Student: How does a binder cover a sheet of greasy side chains, bordered by polar loops, without stranding groups that need hydrogen bonds? That is the problem posed by this DUF1330 domain-containing protein from the Bacteroidota/Chlorobiota group.

The target sequence is: MKNYIITQFIFLNEGKEEDFLQYEEAVLPLLKNHNGLLRWRIRPDKENIIHPAGDEQPFEIHIVYFDSKDDFLAYKNDPERLKHTGLAESAVKKIILIESEGTNRNEK

The starting minibinder, 89 residues long, is: DEVRRKTERAVELLKEIYGPEAEIYAVIDPAGSDDPDDVLVIINVVTPNVNFPIIANSKGPGTATTEGPVPLDDLERFVEQLREEKERQ

Predicted structure:
């Protein structure tokens, strides 16, 4: 059962698209070792961003499902993923990261 | 078009339900499958108390499930149902 959802809006430094894709090749396969599933990977155009409206466009949007928050934290701290942190830091301008529990919409 | 209109309507309702402190992120993914007409709508609601996504599709699997996409035609009703659930709490 997938109970923990991570949504990321990923903005890149200009000209770093290839470096970021290289980073993804190294780290996205590790998701399966931590009960993670990259359910949607979206490369939007400006007109696909409905809200908020603005000039800054993410390069990619990820929706990742984990079985639990602990699985997400284990993925985040995986030493194999962390080997590539320098490449991500060079390529990524900013990330908007949203952590959600799957069925916890109006509860609590 | 119709997908955008429905998405904008849902955002409008979510702002009304969750108030000015809610951050709403809404995006349309036109490449949800090999079919260019098969679109996915992703809305994230972020408040001080709760964060959750709403995933809707126009032509995907076609069946709403507990964790599957909501049919786009049902998106407005789904969001209004959130208002009712919130009022019960």
């Amino acid at each position: 059962m997938k109970n923990y959802i991570i949504t990321q809006f990923i903005f890149l430094n200009e000209g770093k698209e290839e470096d970021f894709l290289q980073y993804e090749e190294a780290v996205l396969p590790l998701l399966k070792n931590h009960n993670g599933l990259l359910r949607w990977r979206i490369r939007p155009d400006k007109e696909n961003i409905i809200h908020p409206a603005g000039d800054e466009q993410p390069f990619e949007i990820h929706i990742v499902y984990f079985d639990s928050k602990d699985d997400f934290l284990a993925y985040k701290n995986d030493p194999e993923r962390l080997k590539h942190t320098g490449l991500a830091e060079s390529a990524v301008k900013k990330i908007i990261l949203i952590e959600s529990e799957g069925t916890n919409r109006n509860e609590k | 078009d119709e997908v955008r209109r429905k998405t904008e309507r849902a955002v409008e309702l979510l702002k009304e339900i969750y108030g000015p402190e809610a951050e709403i992120y809404a995006v349309i993914d036109p490449a949800g499958s090999d079919d260019p007409d098969d679109v996915l709508v992703i809305i994230n609601v972020v408040t001080p108390n709760v964060n959750f996504p709403i995933i809707a599709n126009s032509k995907g699997p076609g069946t709403a499930t507990t964790e599957g996409p909501v049919p786009l035609d049902d998106l407005e009703r789904f969001v209004e149902q959130l208002r009712e659930e919130k009022e019960r709490q």

Tutor: Its first strand pairs with the target's backbone, while its sheet faces the target's strands. All the structures and binding outcomes here are computed, not measured.

Student: In the binder, loop residue Pro30 touches target Asn48, strand residue Ile42 meets the target's own Ile42 and Ile63, and helical Leu82 meets target Arg105. I'm worried P30T, I42V and L82E might wreck binding. Should I be?

Tutor: No, predicted binding stays about the same. Val42 keeps only target Ile63, Thr30 has no lasting partner, and Glu82 just grazes the arginine. The lost contacts seem dispensable, but the starting sequence remains the working design.

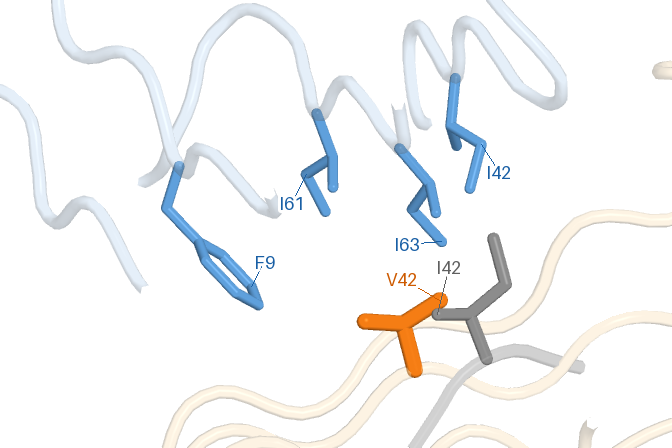
I42V beside target Phe9, Ile42, Ile61 and Ile63, with the old side chain gray, the new one orange and target residues blue. Dashes in these pictures mark polar contacts in a single prediction; the text follows the consensus of the predictions, so the two can differ.

Student: Binder Ile24, in the first strand, brushes target His51 and Pro52, and Phe52, in the third, rests against target Arg105. Do I24T and F52V make a weaker binder?

Tutor: Yes, it is predicted to be weaker, and is dropped. The model cannot place this variant reliably. Both substitutions remove nonpolar surface, which may matter, but their effects cannot be separated.

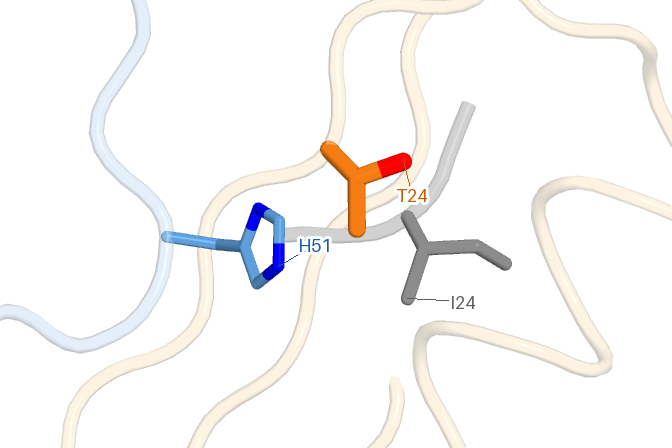
I24T near target His51.

Student: In the binder's helices, Arg4 contacts target Ile50 and hydrogen-bonds to the Glu47 backbone, Val11 meets target His51, and Phe78 meets target Arg105. How does the R4I, V11I, F78Y variant compare?

Tutor: It is expected to bind much like the working design, which stays. The new isoleucines keep the Ile50 and His51 contacts, and Tyr78 hydrogen-bonds to Arg105. The Glu47 bond disappears, so gains and losses may cancel.

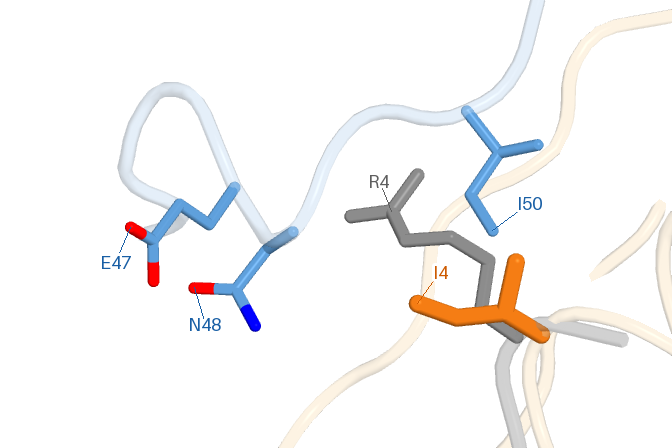
R4I with target Glu47, Asn48 and Ile50.

Student: Binder Tyr25, in the first strand, lies against target Phe9, Pro52, Ile96 and Ile98, while Pro53, in the third, touches target Ile5. Rate Y25I with P53A.

Tutor: Beneficial, by prediction, and both carry forward. The binder shifts: Ile25 contacts target Phe9, Ala53 meets target Thr7 and Ile98, and binder Ile24 gains a backbone hydrogen bond to target His51. Less bulk at 25 and a freer backbone at 53 may let the sheets settle together.

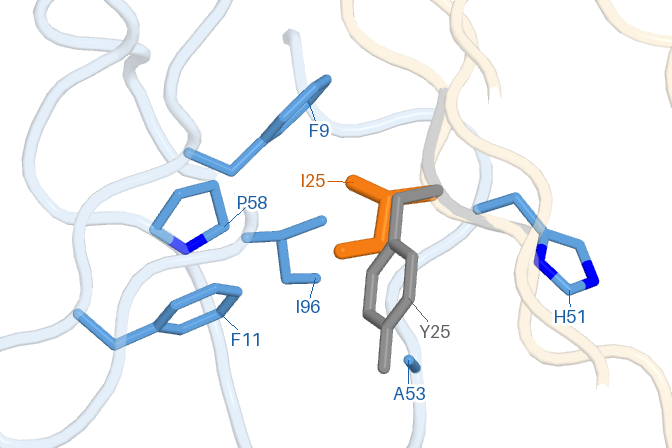
Y25I among target Phe9, Phe11, His51, Ala53, Pro58 and Ile96, with the old binder overlaid on the new pose.

Student: Binder Ser33, in a loop, grazes target Arg39 and Trp40, and Asn44, in the second strand, now meets target Phe9. Should I fear for binding with S33D and N44G?

Tutor: No, they are predicted to enhance it, and both are kept. Asp33 has no consistent partner, and Gly44 only skims target Phe9 and Ile98. The binder moves again, and its Glu23 forms a salt bridge with target Lys94. Removing a polar amide from a greasy surface plausibly helps.

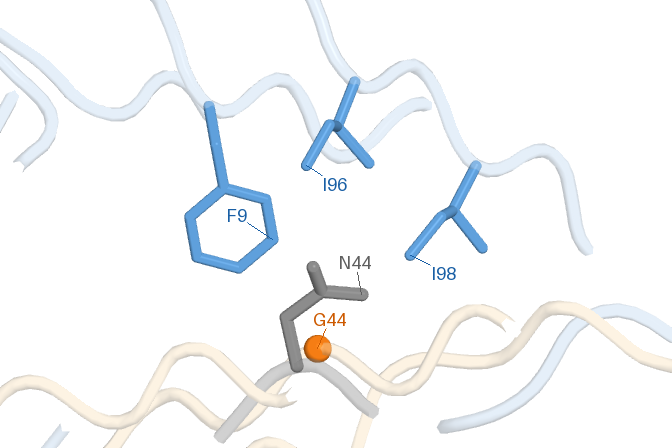
N44G facing target Phe9, Ile96 and Ile98.

Student: Binder Ile24 now sits against target His51, while loop residue Thr66 has no regular partner. Do I24R and T66L weaken binding?

Tutor: Yes, greatly, according to the prediction, so neither is kept. Arg24 hardly reaches target His51 and Pro52, and Leu66 only brushes target Ile5 and Thr103. Binder Ile55 also loses a backbone hydrogen bond to target Asn104. Arginine may be a poor replacement for compact nonpolar contact, though the leucine could share the blame.

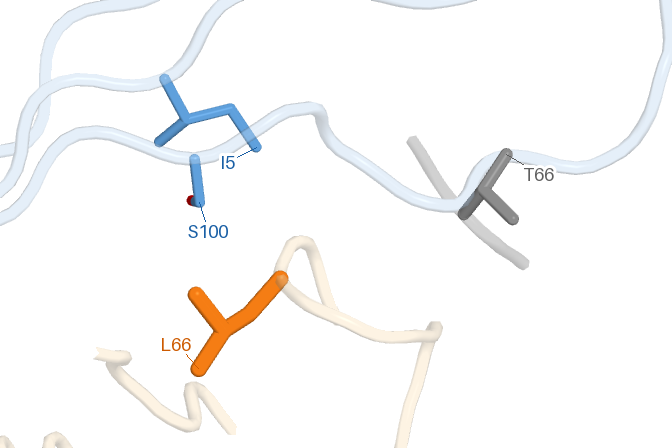
T66L near target Ile5 and Ser100, with the old binder overlaid on the new pose.

Student: Binder Ala26 pairs its backbone with target Ile50 and His51. Describe how A26R binds when combined with T66V, at that unengaged loop position.

Tutor: Far more weakly than the working design, the model predicts, and it is discarded. No trustworthy arrangement emerges. A long side chain might crowd the strand pairing, but that is only an inference.

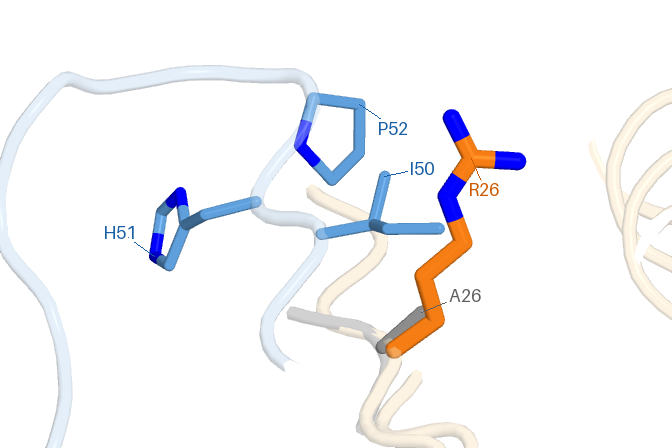
A26R beside target Ile50, His51 and Pro52.

Student: Binder Phe52 now contacts target Asn106, and Glu85, in the second helix, forms a salt bridge with target Arg105. How would you rate F52M with E85K?

Tutor: Most likely neutral for predicted binding, so nothing changes. Met52 skims target Ile98 and Lys85 loses the bridge, while binder Asp33 engages target Arg39 and Trp40. The Arg105 bridge seems dispensable, or is compensated for.

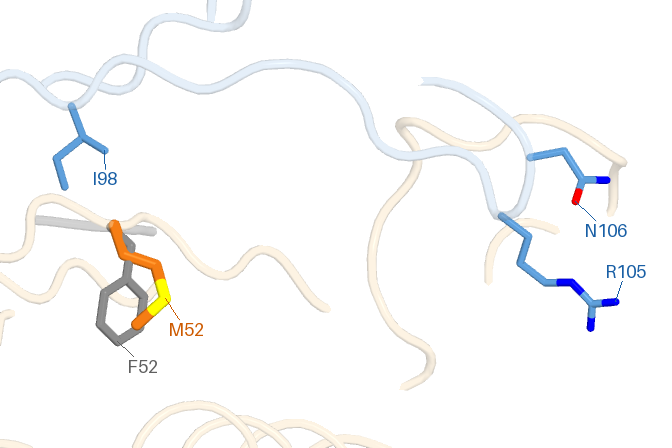
F52M with target Ile98, Arg105 and Asn106.

Student: A26F changes the alanine paired with target Ile50 and His51, and N51Y changes a third-strand residue that grazes target Ile98, Asn106 and Lys108. Should I worry?

Tutor: Yes, binding is predicted to worsen sharply, and both are rejected. Again the model finds no convincing placement. Two chemically different large residues at 26 now accompany large losses, suggesting limited room, although neither appears alone.

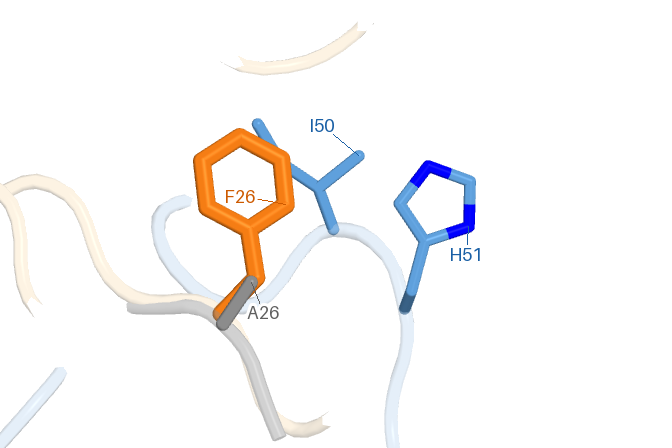
A26F next to target Ile50 and His51.

Student: Binder Val27, in the pairing strand, nestles against target Pro44, Ile49 and Ile61. Does V27M, with T66D at the unpartnered loop position, give a weaker binder?

Tutor: Yes, a weaker one is predicted, so it is set aside. Met27 keeps target Ile49 and Ile61 but loses Pro44, and Asp66 just brushes target Thr103. Compact, branched valine may fit this hollow better than flexible methionine.

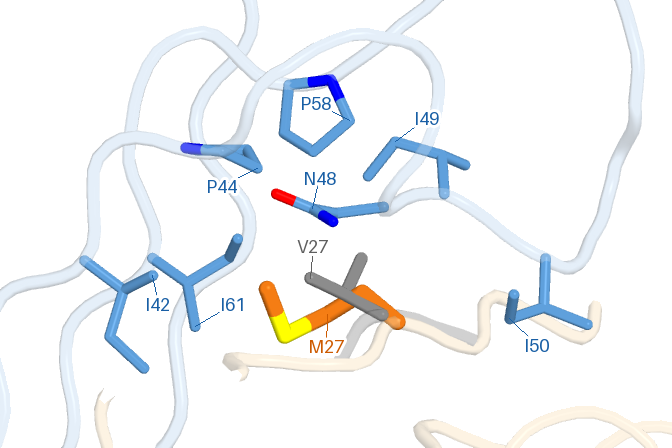
V27M among target Ile42, Pro44, Asn48, Ile49, Ile50, Pro58 and Ile61.

Student: Binder Asp29 ends the first strand against target Ile42, and Thr66 still lacks a partner. How does the D29M, T66I variant compare with the working design?

Tutor: Its computed binding is much weaker, and it goes no further. Met29 adds target Pro44 and Asn48, and Ile66 reaches target Arg105, but binder Val27 loses target Pro44 and Ile49. Methionine may displace its neighbour. However, all the Thr66 replacements so far accompany losses, so that threonine might support the binder's own loop.

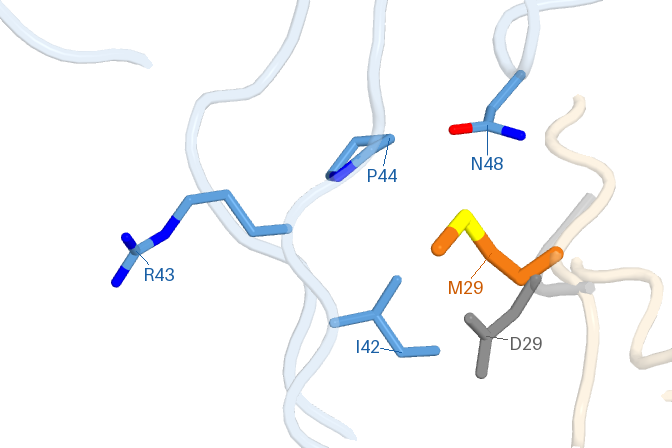
D29M with target Ile42, Arg43, Pro44 and Asn48.

Student: Binder Val50, in a loop, lightly touches target Lys108, and helical Leu82 now only grazes target Arg105. Rate V50D with L82Q.

Tutor: Probably neutral in the model, and the working design stands. Asp50 forms a salt bridge with Arg105, while Gln82 skims that arginine and target Asn106. A bridge near the target's chain end may add little, since water competes for both charges.

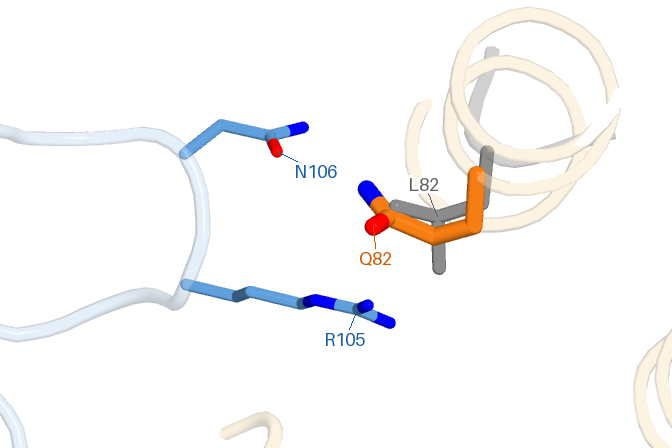
L82Q near target Arg105 and Asn106.

Student: In the binder's first helix, Arg4 bonds to the target's Glu47 backbone and touches Ile50, which binder Glu8 just reaches. Might R4M and E8Y wreck binding?

Tutor: No, they seem to leave predicted binding alone, and are not adopted. Met4 and Tyr8 both lean on target Ile50, without the Glu47 bond. Extra nonpolar cover here apparently brings no net gain.

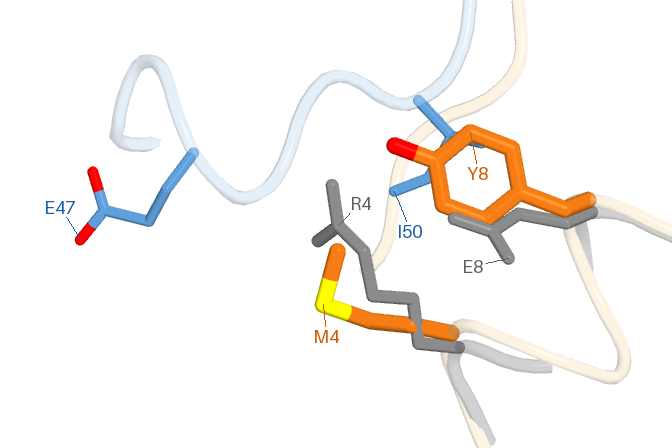
R4M and E8Y with target Glu47 and Ile50.

Student: The binder's helical Lys15 brushes target His51, its strand residue Ala53 meets target Thr7 and Ile98, and its loop residue Glu67 touches target Met1. Do K15Y, A53S and E67Y weaken binding?

Tutor: Yes, the prediction is weaker, so all are dropped. Tyr15 hydrogen-bonds to His51 and Ser53 to Thr7, but the serine loses Ile98, and Tyr67 only grazes target Thr103. The new bonds may not repay the lost contacts and the cost of shedding water.

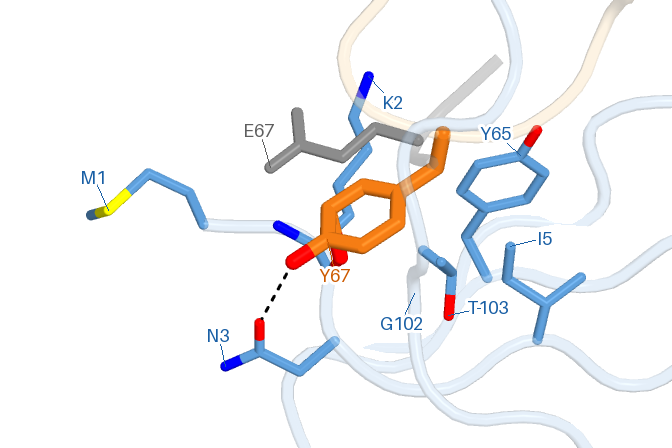
E67Y near target Met1, Lys2, Asn3, Ile5, Tyr65, Gly102 and Thr103.

Student: Binder Ile25 now contacts target Phe9, Phe11, Pro52, Pro58 and Ile96, while Ile54, in the third strand, skims target Asn104. Describe the I25G, I54E variant.

Tutor: It is predicted to bind far more weakly than the working design, which is retained. Gly25 makes only glancing contacts and Glu54 has no stable partner. Glycine probably leaves the hydrophobic patch unfilled, and both substitutions could destabilize the binder's sheet.

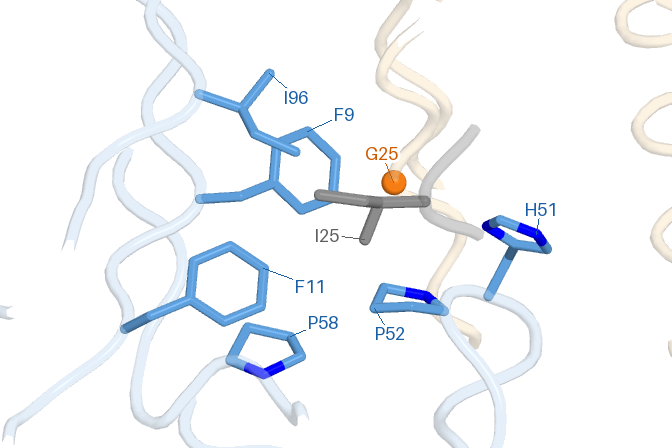
I25G among target Phe9, Phe11, His51, Pro52, Pro58 and Ile96.

Student: In a binder loop, Glu67 touches target Met1 and Pro69 brushes target Trp40 and Asn104; helical Gln81 has no regular contact. Rate E67P, P69V and Q81R.

Tutor: Beneficial, the model suggests, and all three enter the working design. Pro67 meets target Gly102 and makes a backbone hydrogen bond to target Tyr65, Val69 rests on Trp40, and Arg81 stays unengaged. Proline may hold the loop in a useful shape while valine covers the indole ring.

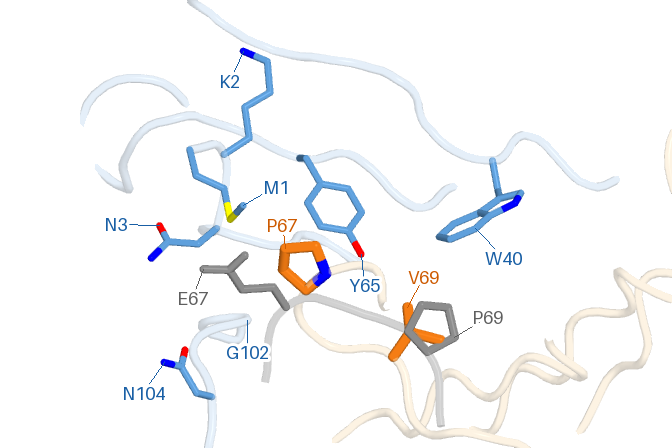
E67P and P69V with target Met1, Lys2, Asn3, Trp40, Tyr65, Gly102 and Asn104.

Student: Neither binder Gly32, in a loop, nor Asn57, in the third strand, consistently touches the target. Should G32P and N57K worry me?

Tutor: No, predicted binding improves, and both carry forward. Lys57 lies against target Trp40, which Pro32 lightly touches. Lysine's hydrocarbon stem and positive charge can suit an aromatic ring, and proline may stiffen the loop; either could explain the gain.

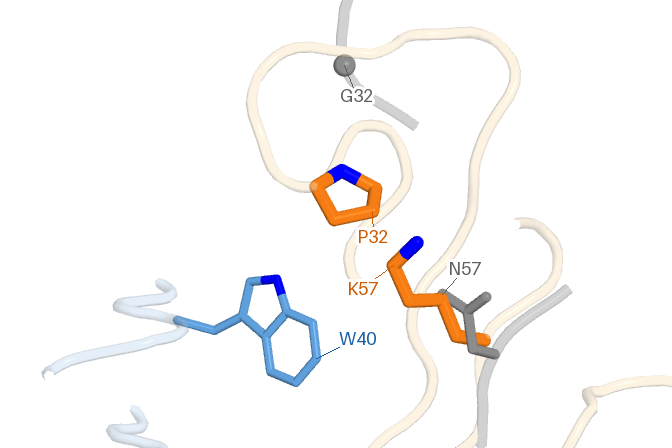
N57K and G32P beside target Trp40.

Student: In the binder's third strand, Phe52 meets target Asn106 and Ile55 meets target Ile63. Do F52L and I55K make it a weaker binder?

Tutor: No, computed binding is essentially unchanged, and so is the working design. Leu52 grazes target Ile98, and Lys55 keeps the Ile63 contact, presumably standing in for isoleucine with its carbon chain.

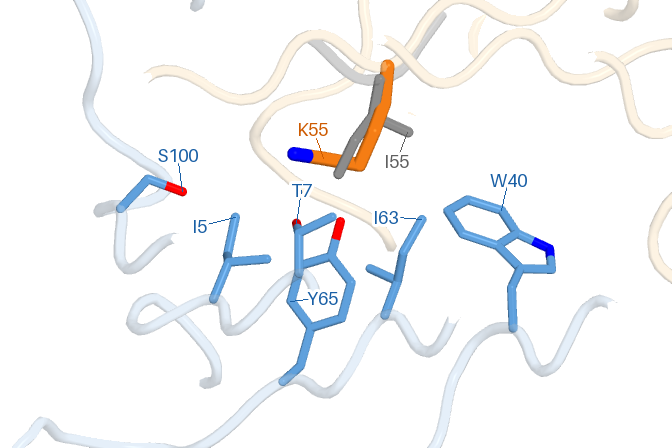
I55K with target Ile5, Thr7, Trp40, Ile63, Tyr65 and Ser100.

Student: On the binder's sheet, Gly44 skims target Phe9 and Ile98, and Ala53 contacts target Thr7 and Ile98. How does G44E with A53M compare?

Tutor: It is expected to bind more weakly than the working design, and is not kept. Glu44 presses against target Phe9, Ile96 and Ile98, and Met53 adds target Ile5 and Ser100, but binder Ile25 loses target Phe11, Pro58 and Ile96. The added bulk may prop the sheets apart, with a charge poorly placed among nonpolar residues.

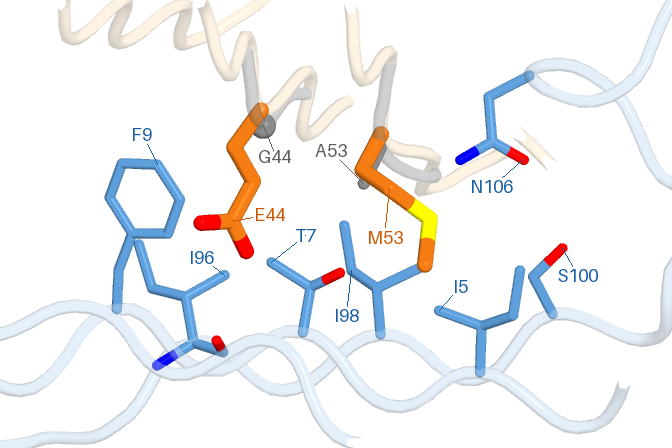
A53M and G44E among target Ile5, Thr7, Phe9, Ile96, Ile98, Ser100 and Asn106.

Student: Which design is best overall?

Tutor: The one carrying Y25I, G32P, S33D, N44G, P53A, N57K, E67P, P69V and Q81R. It is predicted to bind far better than the start, with a confidently modelled interface.

Its sequence is: DEVRRKTERAVELLKEIYGPEAEIIAVIDPAPDDDPDDVLVIIGVVTPNVNFAIIAKSKGPGTATTPGVVPLDDLERFVERLREEKERQ

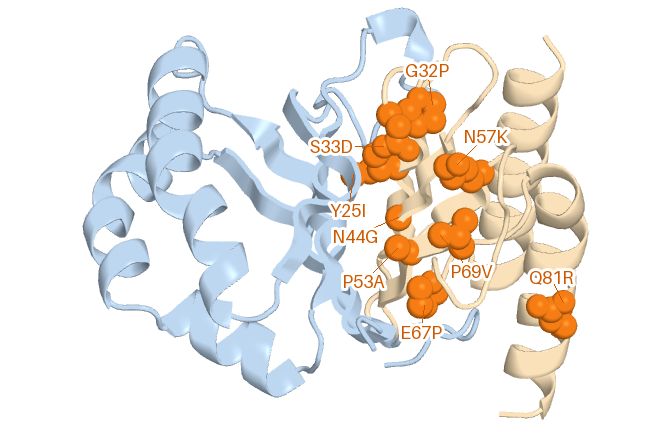
The whole final complex, with the target pale blue, the binder pale orange and side chains that differ from the start as orange spheres.

Student: So what does this target want from a binder?

Tutor: The predictions favor a close-fitting sheet, though grouped substitutions leave individual credit uncertain. Binder Ala26 and Ile28 pair backbones with target Ile50, His51 and Asn48. Around them, branched nonpolar residues suit the site: Ile24 on target His51, Ile25 on the Phe9 patch, and Val27 against Pro44, Ile49 and Ile61. Binder Gly44 and Ala53 stay small opposite the target's sheet.

At the edges, the predictions favor binder Lys57 and Val69 around target Trp40, prolines at 32 and 67, and Glu23 and Asp33 opposite target Lys94 and Arg39. They argue against bulk at binder positions 26, 44 and 53, glycine at 25, polar residues at 24, methionine at 27 or 29, and replacing Thr66. Additional contacts with target Ile50 or Arg105 bring no evident predicted gain.